# A nanobody on the PilT domain protein: residue changes at the interface

The nanobody sits on a mostly helical surface where greasy side chains lie among several lysines, and it also touches the neighbouring loops and a strand edge. The target is a PilT domain protein from Nitrospirota, and the sequence shown may be only one domain of it. Everything here is computed: the structures are models and each outcome is a predicted ranking, with no binding measured in the laboratory.

Target sequence: MLFVFVDTSALVAFFDKSDNHHLEAIAKMKVIKQQKIKLLMSDYIFDETVTMVLAKVGHKIAVEVGESILNQHIIKIVSLSDAIKRRAWEYFKRHNDKIYSFTDCTSFVLMEEKGISYYFSFDDDFKRAGFIDIYRRYL

Starting binder sequence: EVQLVESGGGLVQTGGSLRLSCTASGSMSIFDGMGWYRQVPGTQYELVAGITSIGRIPYEDSVKGRFTISRDNAKNTLYLQMNSLKPEDTGMYYCAGLIILRISFSWGQGTQVTVSS

Predicted starting complex, target first:
């Protein structure tokens, strides 16, 4: 089964009706469901997503978003291993010429380990790290 | 599970009008957004017009000014008024509903619109 990595920016755009990328996130999610593509995210992405929705929208919606992600089957949540976290830390240290968050670095390392080339994100950092927007493959 | 049923398609001449209807088997208020999509055989589905619960109403560029989406909650029905129809509007038209927190899209089986020269 081919996986597509989903990040915080895509999840926030999908769940927040007022987000500037909301309509594009809906369009991409529709295709993902129609093509029966599996999405993958890390527990760090779950943390960042719920925390950002809390700050941006509010506690009630953050709980609803978290419950939605936890109780559905289209997105697989992976717990980051100690090995992935150590590799992500080395990646973070090496890339002082780019402003990657540590969470981004964990995402890139996880994608490499799983052989995942495609992403669903509105953040340019995935393109800069050499991954391929899902739009170019399925849209 | 809410079912969506489209009607109102048919054959019409260039310049003509049609009104598509989409009736839901349950309350439409459960949907965070609804819309009309169309597909010409062998092509991808494209959003023709949408309406969200917060009032955003996107239209595909080629239909702006000719098509109007509307929603009647009392009749549990979504409409697409199609005016000044062109042959390139020919296709199968689908009504769709989105429940964001379920990551769930519902749509019907479609209604054919054919615009002759």
């Amino acid at each position: 089964m081919l996986f597509v990595f989903v990040d915080t920016s895509a999840l926030v755009a999908f769940f927040d009706k007022s987000d500037n990328h909301h309509l594009e996130a809906i369009a991409k999610m529709k295709v993902i469901k129609q093509q029966k593509i599996k999405l993958l995210m890390s527990d760090y992405i779950f943390d960042e997503t719920v925390t950002m929705v809390l700050a941006k929208v509010g506690h009630k919606i953050a709980v609803e978003v978290g419950e939605s992600i936890l109780n559905q089957h289209i997105i697989k949540i992976v717990s980051l291993s100690d090995a992935i976290k150590r590799r992500a830390w080395e990646y973070f240290k090496r890339h002082n010429d780019k402003i990657y968050s540590f969470t981004d670095c964990t995402s890139f390392v996880l994608m490499e380990e799983k052989g995942i080339s495609y992403y669903f994100s509105f953040d340019d950092d995935f393109k800069r790290a050499g991954f391929i927007d899902i739009y170019r493959r399925y849209l | 599970e809410v079912q969506l049923v489209e009607s109102g398609g048919g054959l019409v001449q260039t310049g003509g009008s049609l009104r598509l209807s989409c009736t839901a088997s349950g309350s439409m208020s459960i949907f965070d957004g609804m819309g009309w999509y169309r597909q010409v055989p062998g092509t991808q589905y494209e959003l023709v017009a949408g309406i969200t619960s917060i009032g955003r109403i996107p239209y595909e560029d080629s239909v702006k000014g000719r098509f109007t989406i509307s929603r009647d909650n009392a009749k549990n029905t979504l409409y697409l008024q199609m005016n000044s129809l062109k042959p390139e509007d020919t296709g199968m038209y689908y009504c769709a509903g989105l429940i964001i927190l379920r990551i769930s899209f519902s749509w019907g089986q479609g209604t054919q619109v054919t615009v002759s020269s």

Numbering runs sequentially along each chain, not by an antibody scheme. In the starting model, binder CDR3 covered the greasy patch: L98 met target I26, I100 and I103 met F14 and F15, L101 met F15, E64 and S68, and F105 met I26, M29, K30 and K33. CDR1 and CDR2 worked around the loop at target K17, with D32 forming a salt bridge to that lysine. This design was the first reference.

## I to V at position 100, F to W at position 105

Both changes fell in CDR3. I100 had packed on target F14, F15 and K17, and F105 on I26, M29, K30 and K33. Predicted binding of the target by this binder deteriorated sharply after the two changes. The model did not place the variant reliably, so its new contacts cannot be read. Valine is smaller than isoleucine and may have filled the space by the phenylalanines less well, but the pair alone does not assign blame.

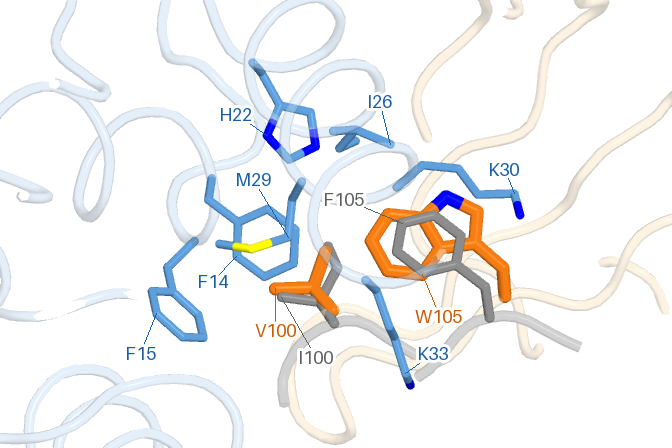
I to V at position 100 and F to W at position 105, near target F14, F15, I26, M29, K30 and K33, with the old side chains gray, the new ones orange and the target's residues blue. In every panel, a dashed line is a polar contact in that particular model; the discussion ignores those that don't recur across predictions.

## S to T at position 53, I to L at position 100

In CDR2, S53 had hydrogen-bonded to target K17; in CDR3, I100 had packed on F14, F15 and K17. Applied to this binder, the two changes are predicted to be strongly detrimental to binding the target. No trustworthy arrangement emerged to show what replaced those contacts. Leucine is as greasy as isoleucine but branches differently, so shape may matter at position 100.

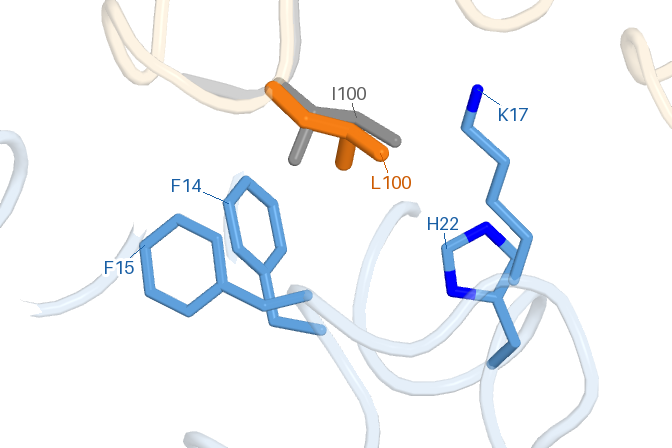
I to L at position 100, near target F14, F15, K17 and H22.

## S to Q at position 53, I to F at position 54

These CDR2 neighbours both faced the target loop: S53 hydrogen-bonded to K17, and I54 packed on K17 and S18. With both changes, the predicted affinity of the binder for the target fell far below the reference. The modelled interface was too uncertain to describe. Both new side chains are larger, and crowding against the loop is one possible cause.

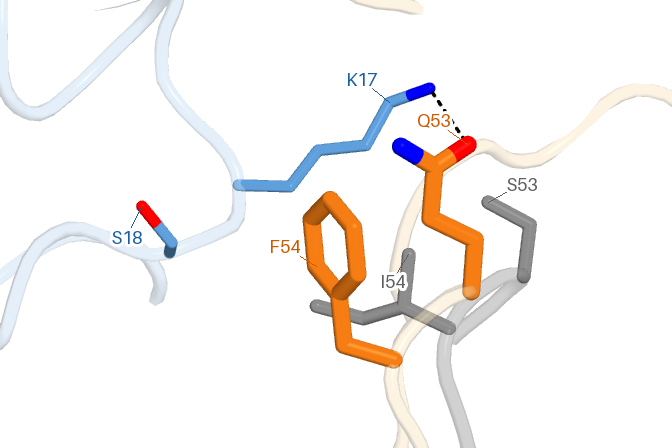
S to Q at position 53 and I to F at position 54, near target K17 and S18.

## I to V at position 54, R to D at position 56

I54 had packed on target K17 and S18, while the side chain of R56, also in CDR2, had hydrogen-bonded to the backbone of K17 and D19. Benchmarked against the reference, this variant was predicted to rank far lower for binding. Its contacts could not be resolved with any certainty. Aspartate is much shorter than arginine and probably could not reach the same backbone, though the valine may also have contributed.

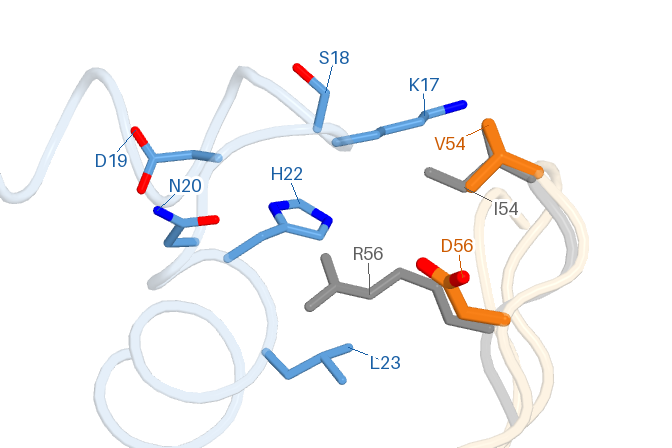
I to V at position 54 and R to D at position 56, near target K17, S18, D19 and L23.

## S to W at position 53, R to Y at position 56, L to S at position 98

Two CDR2 residues and one in CDR3 changed. S53 and R56 had hydrogen-bonded to the target loop, to K17 and to the backbone of K17 and D19 respectively, and L98 had packed on I26. The predicted grip of this variant on the target loosened greatly. Its binding arrangement was left unsettled by the model. Small, polar serine is a poor substitute for leucine against I26, but three changes together hide the main cause.

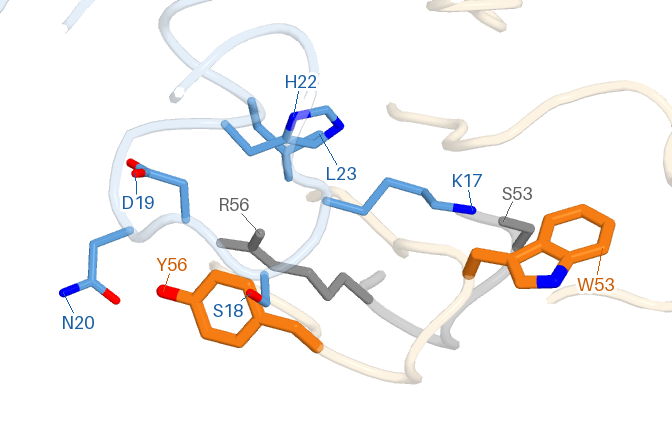
S to W at position 53 and R to Y at position 56, near target K17, S18, D19 and L23.

## S to D at position 53, F to W at position 105

S53 had hydrogen-bonded to target K17, and F105 had packed on I26, M29, K30 and K33. A quick pass on this pair seems to help binding, by prediction, and the variant became the new reference. D53 now packed on K17 and formed a salt bridge with it, while W105 kept the old contacts and added F14. Tryptophan's larger aromatic surface may have helped, but the pair does not separate its effect from that of the new charge.

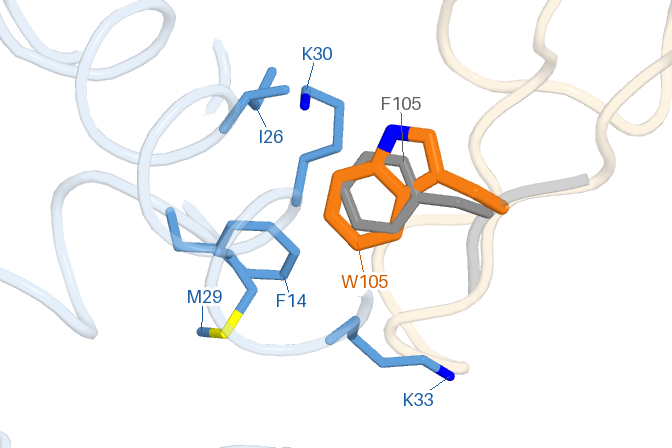
F to W at position 105, near target F14, I26, M29, K30 and K33.

## D to S at position 53, R to E at position 102, W to F at position 105

Two positions returned to their starting residues, and CDR3 residue R102, which had made only slight contact with target S68, became glutamate. D53 had paired with K17, and W105 had covered F14, I26, M29, K30 and K33. Predicted binding of the target deteriorated sharply after these changes. S53 regained its hydrogen bond to K17, E102 still grazed S68, and F105 lost F14. L98 gained F14 and W107 gained Q34, yet the ranking fell. The smaller aromatic ring may be part of the reason, but the changes are not isolated.

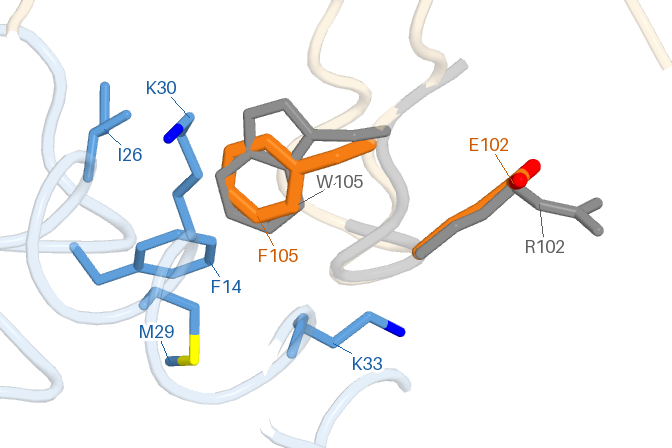
R to E at position 102 and W to F at position 105, near target F14, I26, M29, K30 and K33.

## P to D at position 58, I to F at position 103

P58 in CDR2 had packed on target L23. I103 in CDR3 had packed on F14, F15, M29, Q72 and I74, with its backbone hydrogen-bonded to K33. Applied to the reference, the pair is predicted to be strongly detrimental to binding the target. D58 still met L23, and F103 kept its contacts while adding S68 and I75. A charged aspartate against greasy L23 is a plausible cost, one that the added phenylalanine contacts did not offset.

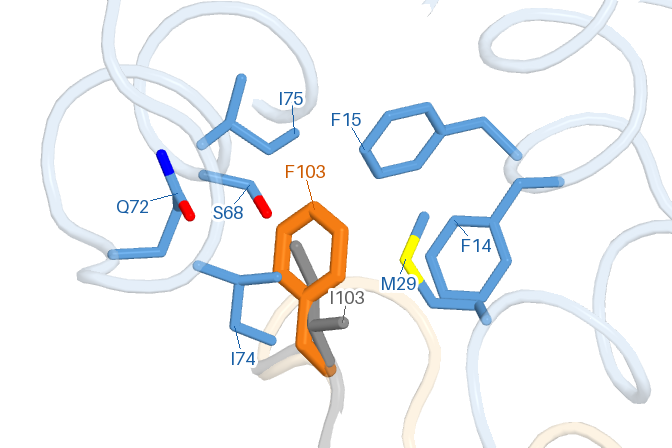
I to F at position 103, near target F14, F15, M29, S68, Q72, I74 and I75.

## D to R at position 32, L to Y at position 98

D32 in CDR1 had formed a salt bridge with target K17, and L98 in CDR3 had packed on I26. With these changes, predicted affinity for the target fell steeply. The variant's own contacts remained unclear. Arginine puts a positive charge where an acid had faced a lysine, so repulsion is a likely contributor, although the tyrosine changed too.

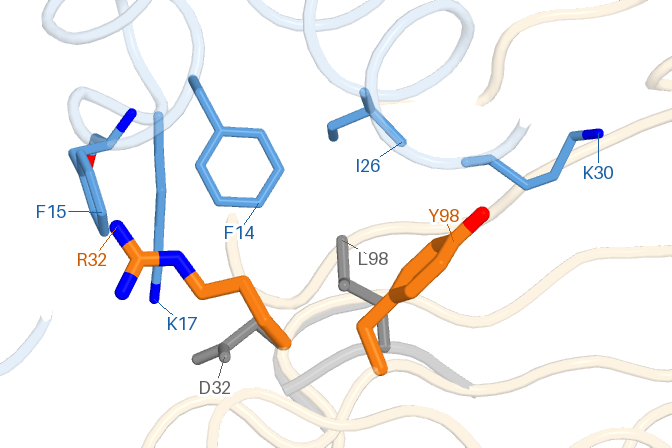
D to R at position 32 and L to Y at position 98, near target F14, F15, K17, I26 and K30, with the variant laid onto the earlier design's pose.

## D to N at position 32, D to K at position 53, I to L at position 100

D32 and D53 had both paired with target K17, and I100 had packed on F14, F15 and K17. Benchmarked against the reference, this variant was predicted to rank far lower for binding. There was no dependable model of how it would sit. Two negative charges near K17 had gone and a positive one had arrived, which probably weakened the attraction there, though the leucine may also have cost something.

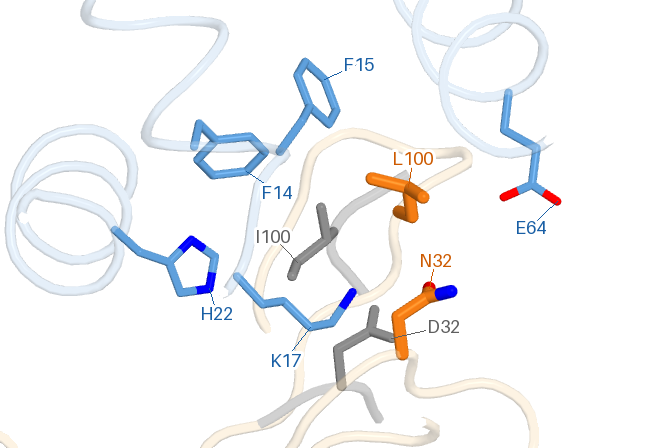
D to N at position 32 and I to L at position 100, near target F14, F15, K17, H22 and E64.

## I to V at position 100, L to M at position 101, R to S at position 102

This was a run of three CDR3 neighbours. I100 had packed on target F14, F15 and K17; L101 on F15, E64 and S68, with a backbone hydrogen bond to S68; R102 had only brushed S68. The predicted grip on the target loosened greatly. The replacement contacts could not be established. Smaller valine may again have filled the site less well, but its share of the loss is not separable here.

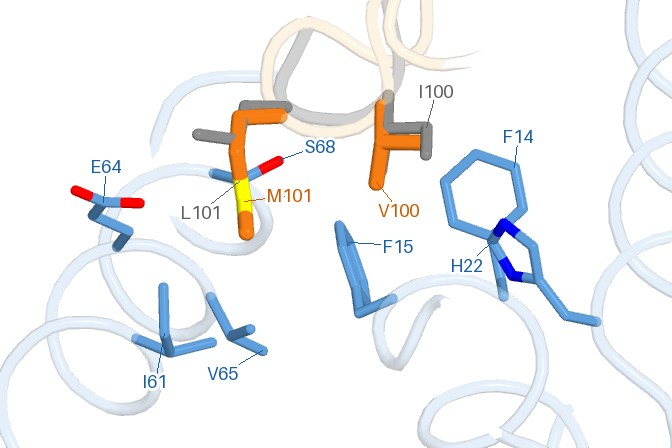
I to V at position 100 and L to M at position 101, near target F14, F15, I61, E64, V65 and S68.

## D to S at position 53

D53 had packed on target K17 and formed a salt bridge with it. A quick pass on this single change seems to help binding, by prediction, and the variant became the reference. S53 hydrogen-bonded to K17, while Y45 lost Q34 and I103 lost F15. The contacts do not explain the gain; perhaps D32 already supplied enough negative charge.

The new reference differed from the starting design only by W105, so that tryptophan is itself predicted to help. The first variant carried the same tryptophan plus V100, which points to V100 as the source of its loss.

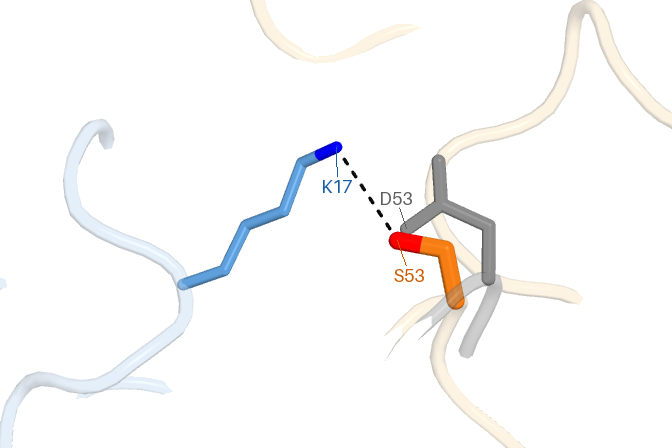
D to S at position 53, near target K17.

## I to N at position 54, I to F at position 103

I54 had packed on target K17 and S18. I103 had packed on F14, M29 and Q72, with its backbone hydrogen-bonded to K33. Predicted binding of the target deteriorated sharply after both changes. Yet N54 hydrogen-bonded to the backbone of K17, F103 regained F15 and I74 and added S68 and I75, R56 bonded to the backbone of K17, and L101 reached S68. These contacts do not explain the loss.

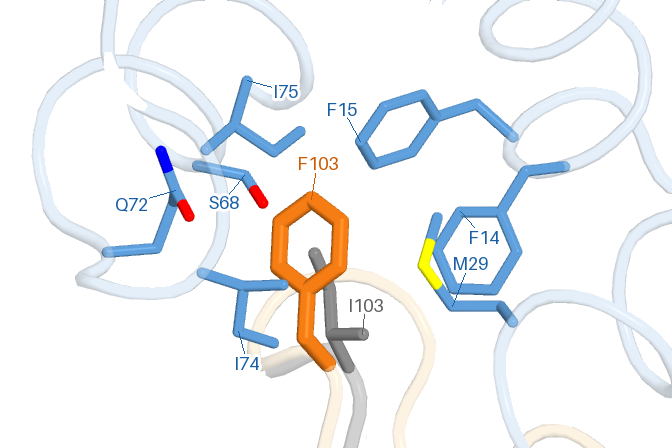
I to F at position 103, near target F14, F15, M29, S68, Q72, I74 and I75.

## P to T at position 58, I to D at position 100, L to G at position 101

P58 had packed on target L23, I100 on F14, F15 and K17, and L101 on F15, E64 and V65, with a backbone hydrogen bond to S68. Applied to the reference, the trio is predicted to be strongly detrimental to binding the target. No settled interface could be read. A charged aspartate beside two phenylalanines, next to a glycine with no side chain, probably gave up much of the greasy contact.

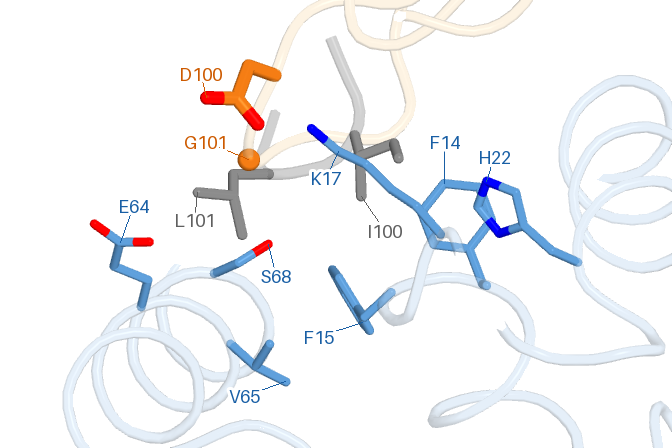
I to D at position 100 and L to G at position 101, near target F14, F15, K17, E64, V65 and S68, with the variant laid onto the earlier design's pose.

## D to T at position 32, T to V at position 52, S to R at position 53

D32 had formed its salt bridge with target K17, T52 had lightly touched L23, and S53 had hydrogen-bonded to K17. With these changes, predicted affinity fell steeply. The model gave no clear view of the new contacts. Losing an acid and adding arginine near K17 probably made the local charges unfavourable.

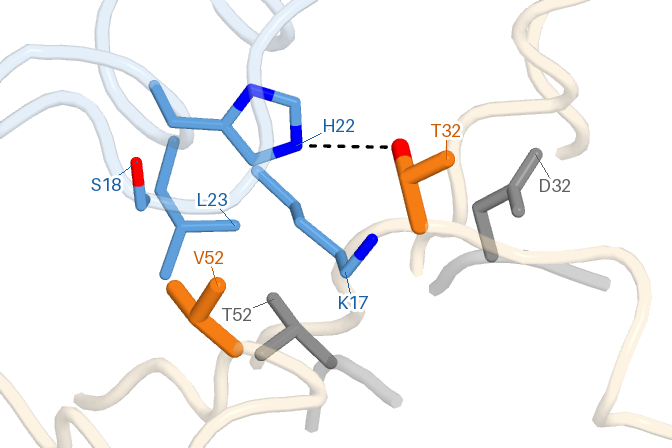
D to T at position 32 and T to V at position 52, near target K17, S18, H22 and L23.

## G to Y at position 33, I to T at position 57, I to F at position 103

G33 in CDR1 and I57 in CDR2 had made no steady target contact; I103 had packed on F14, M29 and Q72. Benchmarked against the reference, this variant was predicted to rank about equally for binding, and it was not carried forward. Y33 packed on L23 and I26, T57 still made no steady contact, and F103 spread over F14, F15, M29, S68, Q72, I74 and I75. R56 and I100 gave up some loop contacts, which may have balanced the gains.

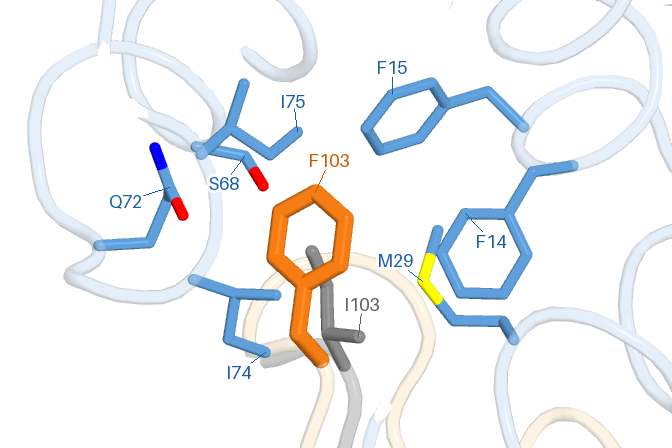
I to F at position 103, near target F14, F15, M29, S68, Q72, I74 and I75.

## G to Y at position 33, I to N at position 54, I to F at position 103

G33 had made no steady contact, I54 had packed on target K17 and S18, and I103 on F14, M29 and Q72. The predicted grip on the target tightened, and this variant became the reference. Y33 packed on L23 and I26, N54 barely met K17, and F103 again covered the broader patch from F14 to I75. The earlier variant with N54 and F103 but no Y33 had ranked far below the same reference, so Y33 is the isolated difference. Its large aromatic side chain likely helps by covering greasy residues.

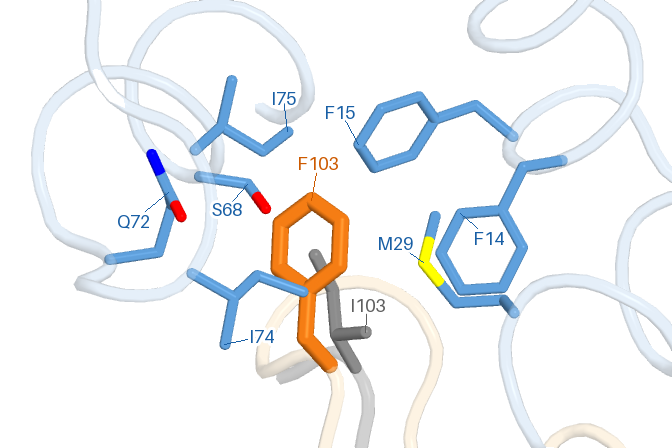
I to F at position 103, near target F14, F15, M29, S68, Q72, I74 and I75.

## R to N at position 56, I to Y at position 100

The side chain of R56 had hydrogen-bonded to the backbone of target K17 and D19 and packed on L23, while I100 had packed on F14 and F15. A quick pass on this pair seems to hurt binding badly, by prediction, and the reference stayed in place. The variant's placement was too doubtful to interpret. Asparagine is shorter than arginine and may not reach the loop backbone, while bulky tyrosine may fit poorly by the phenylalanines.

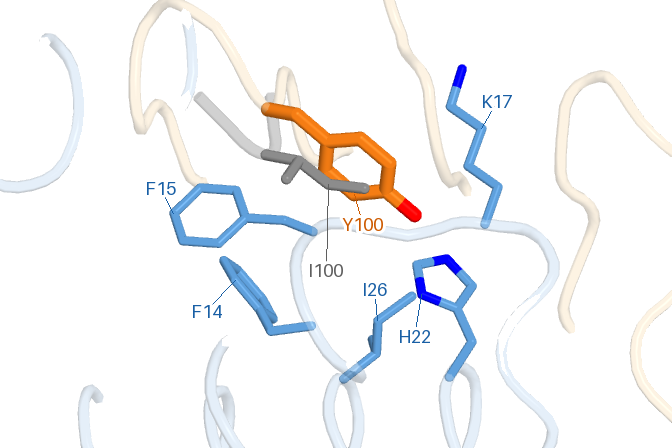
I to Y at position 100, near target F14, F15, K17, H22 and I26, with the variant laid onto the earlier design's pose.

## The final design

The best design overall is the variant with Y33, N54 and F103, which also carries W105 from earlier. It is predicted to rank far above the starting design.

Final binder sequence: EVQLVESGGGLVQTGGSLRLSCTASGSMSIFDYMGWYRQVPGTQYELVAGITSNGRIPYEDSVKGRFTISRDNAKNTLYLQMNSLKPEDTGMYYCAGLIILRFSWSWGQGTQVTVSS

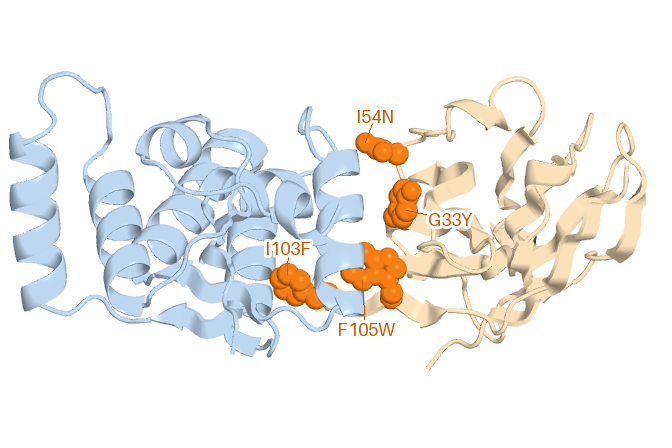
The whole final complex, with the target pale blue, the binder pale orange and the side chains that differ from the start shown as orange spheres.

## What this target wants from a binder

The predictions favor a greasy, well-shaped CDR3 over the helical patch. At position 100, isoleucine outlasted valine, leucine, aspartate and tyrosine; only the valine loss can be isolated, by comparison across variants. Position 105 favors tryptophan over phenylalanine against target M29, K30 and K33. Leucine is the safer choice at 98 and 101, though its replacements were always tested alongside other changes. Phenylalanine at 103 broadens contact, but its outcome depended on its companions and its own effect remains unknown.

Near target K17, the predictions favor keeping an acid at position 32; asparagine, arginine and threonine there all came with large losses, never alone. Position 53 favors small serine, which ranked above aspartate in a direct comparison. Larger or positively charged residues there appeared only in losing combinations. Arginine at 56 suits the loop backbone, and proline at 58 suits L23, with the same caution about combined changes.

Tyrosine at 33 is the clearest CDR1 gain, adding aromatic cover over target L23 and I26. Asparagine at 54 is acceptable alongside it, but is not shown to help by itself. Above all, avoid extra positive charge near K17 and charged residues against the greasy patch, and do not count contacts as proof: several variants kept or gained them and were still predicted to bind much less well.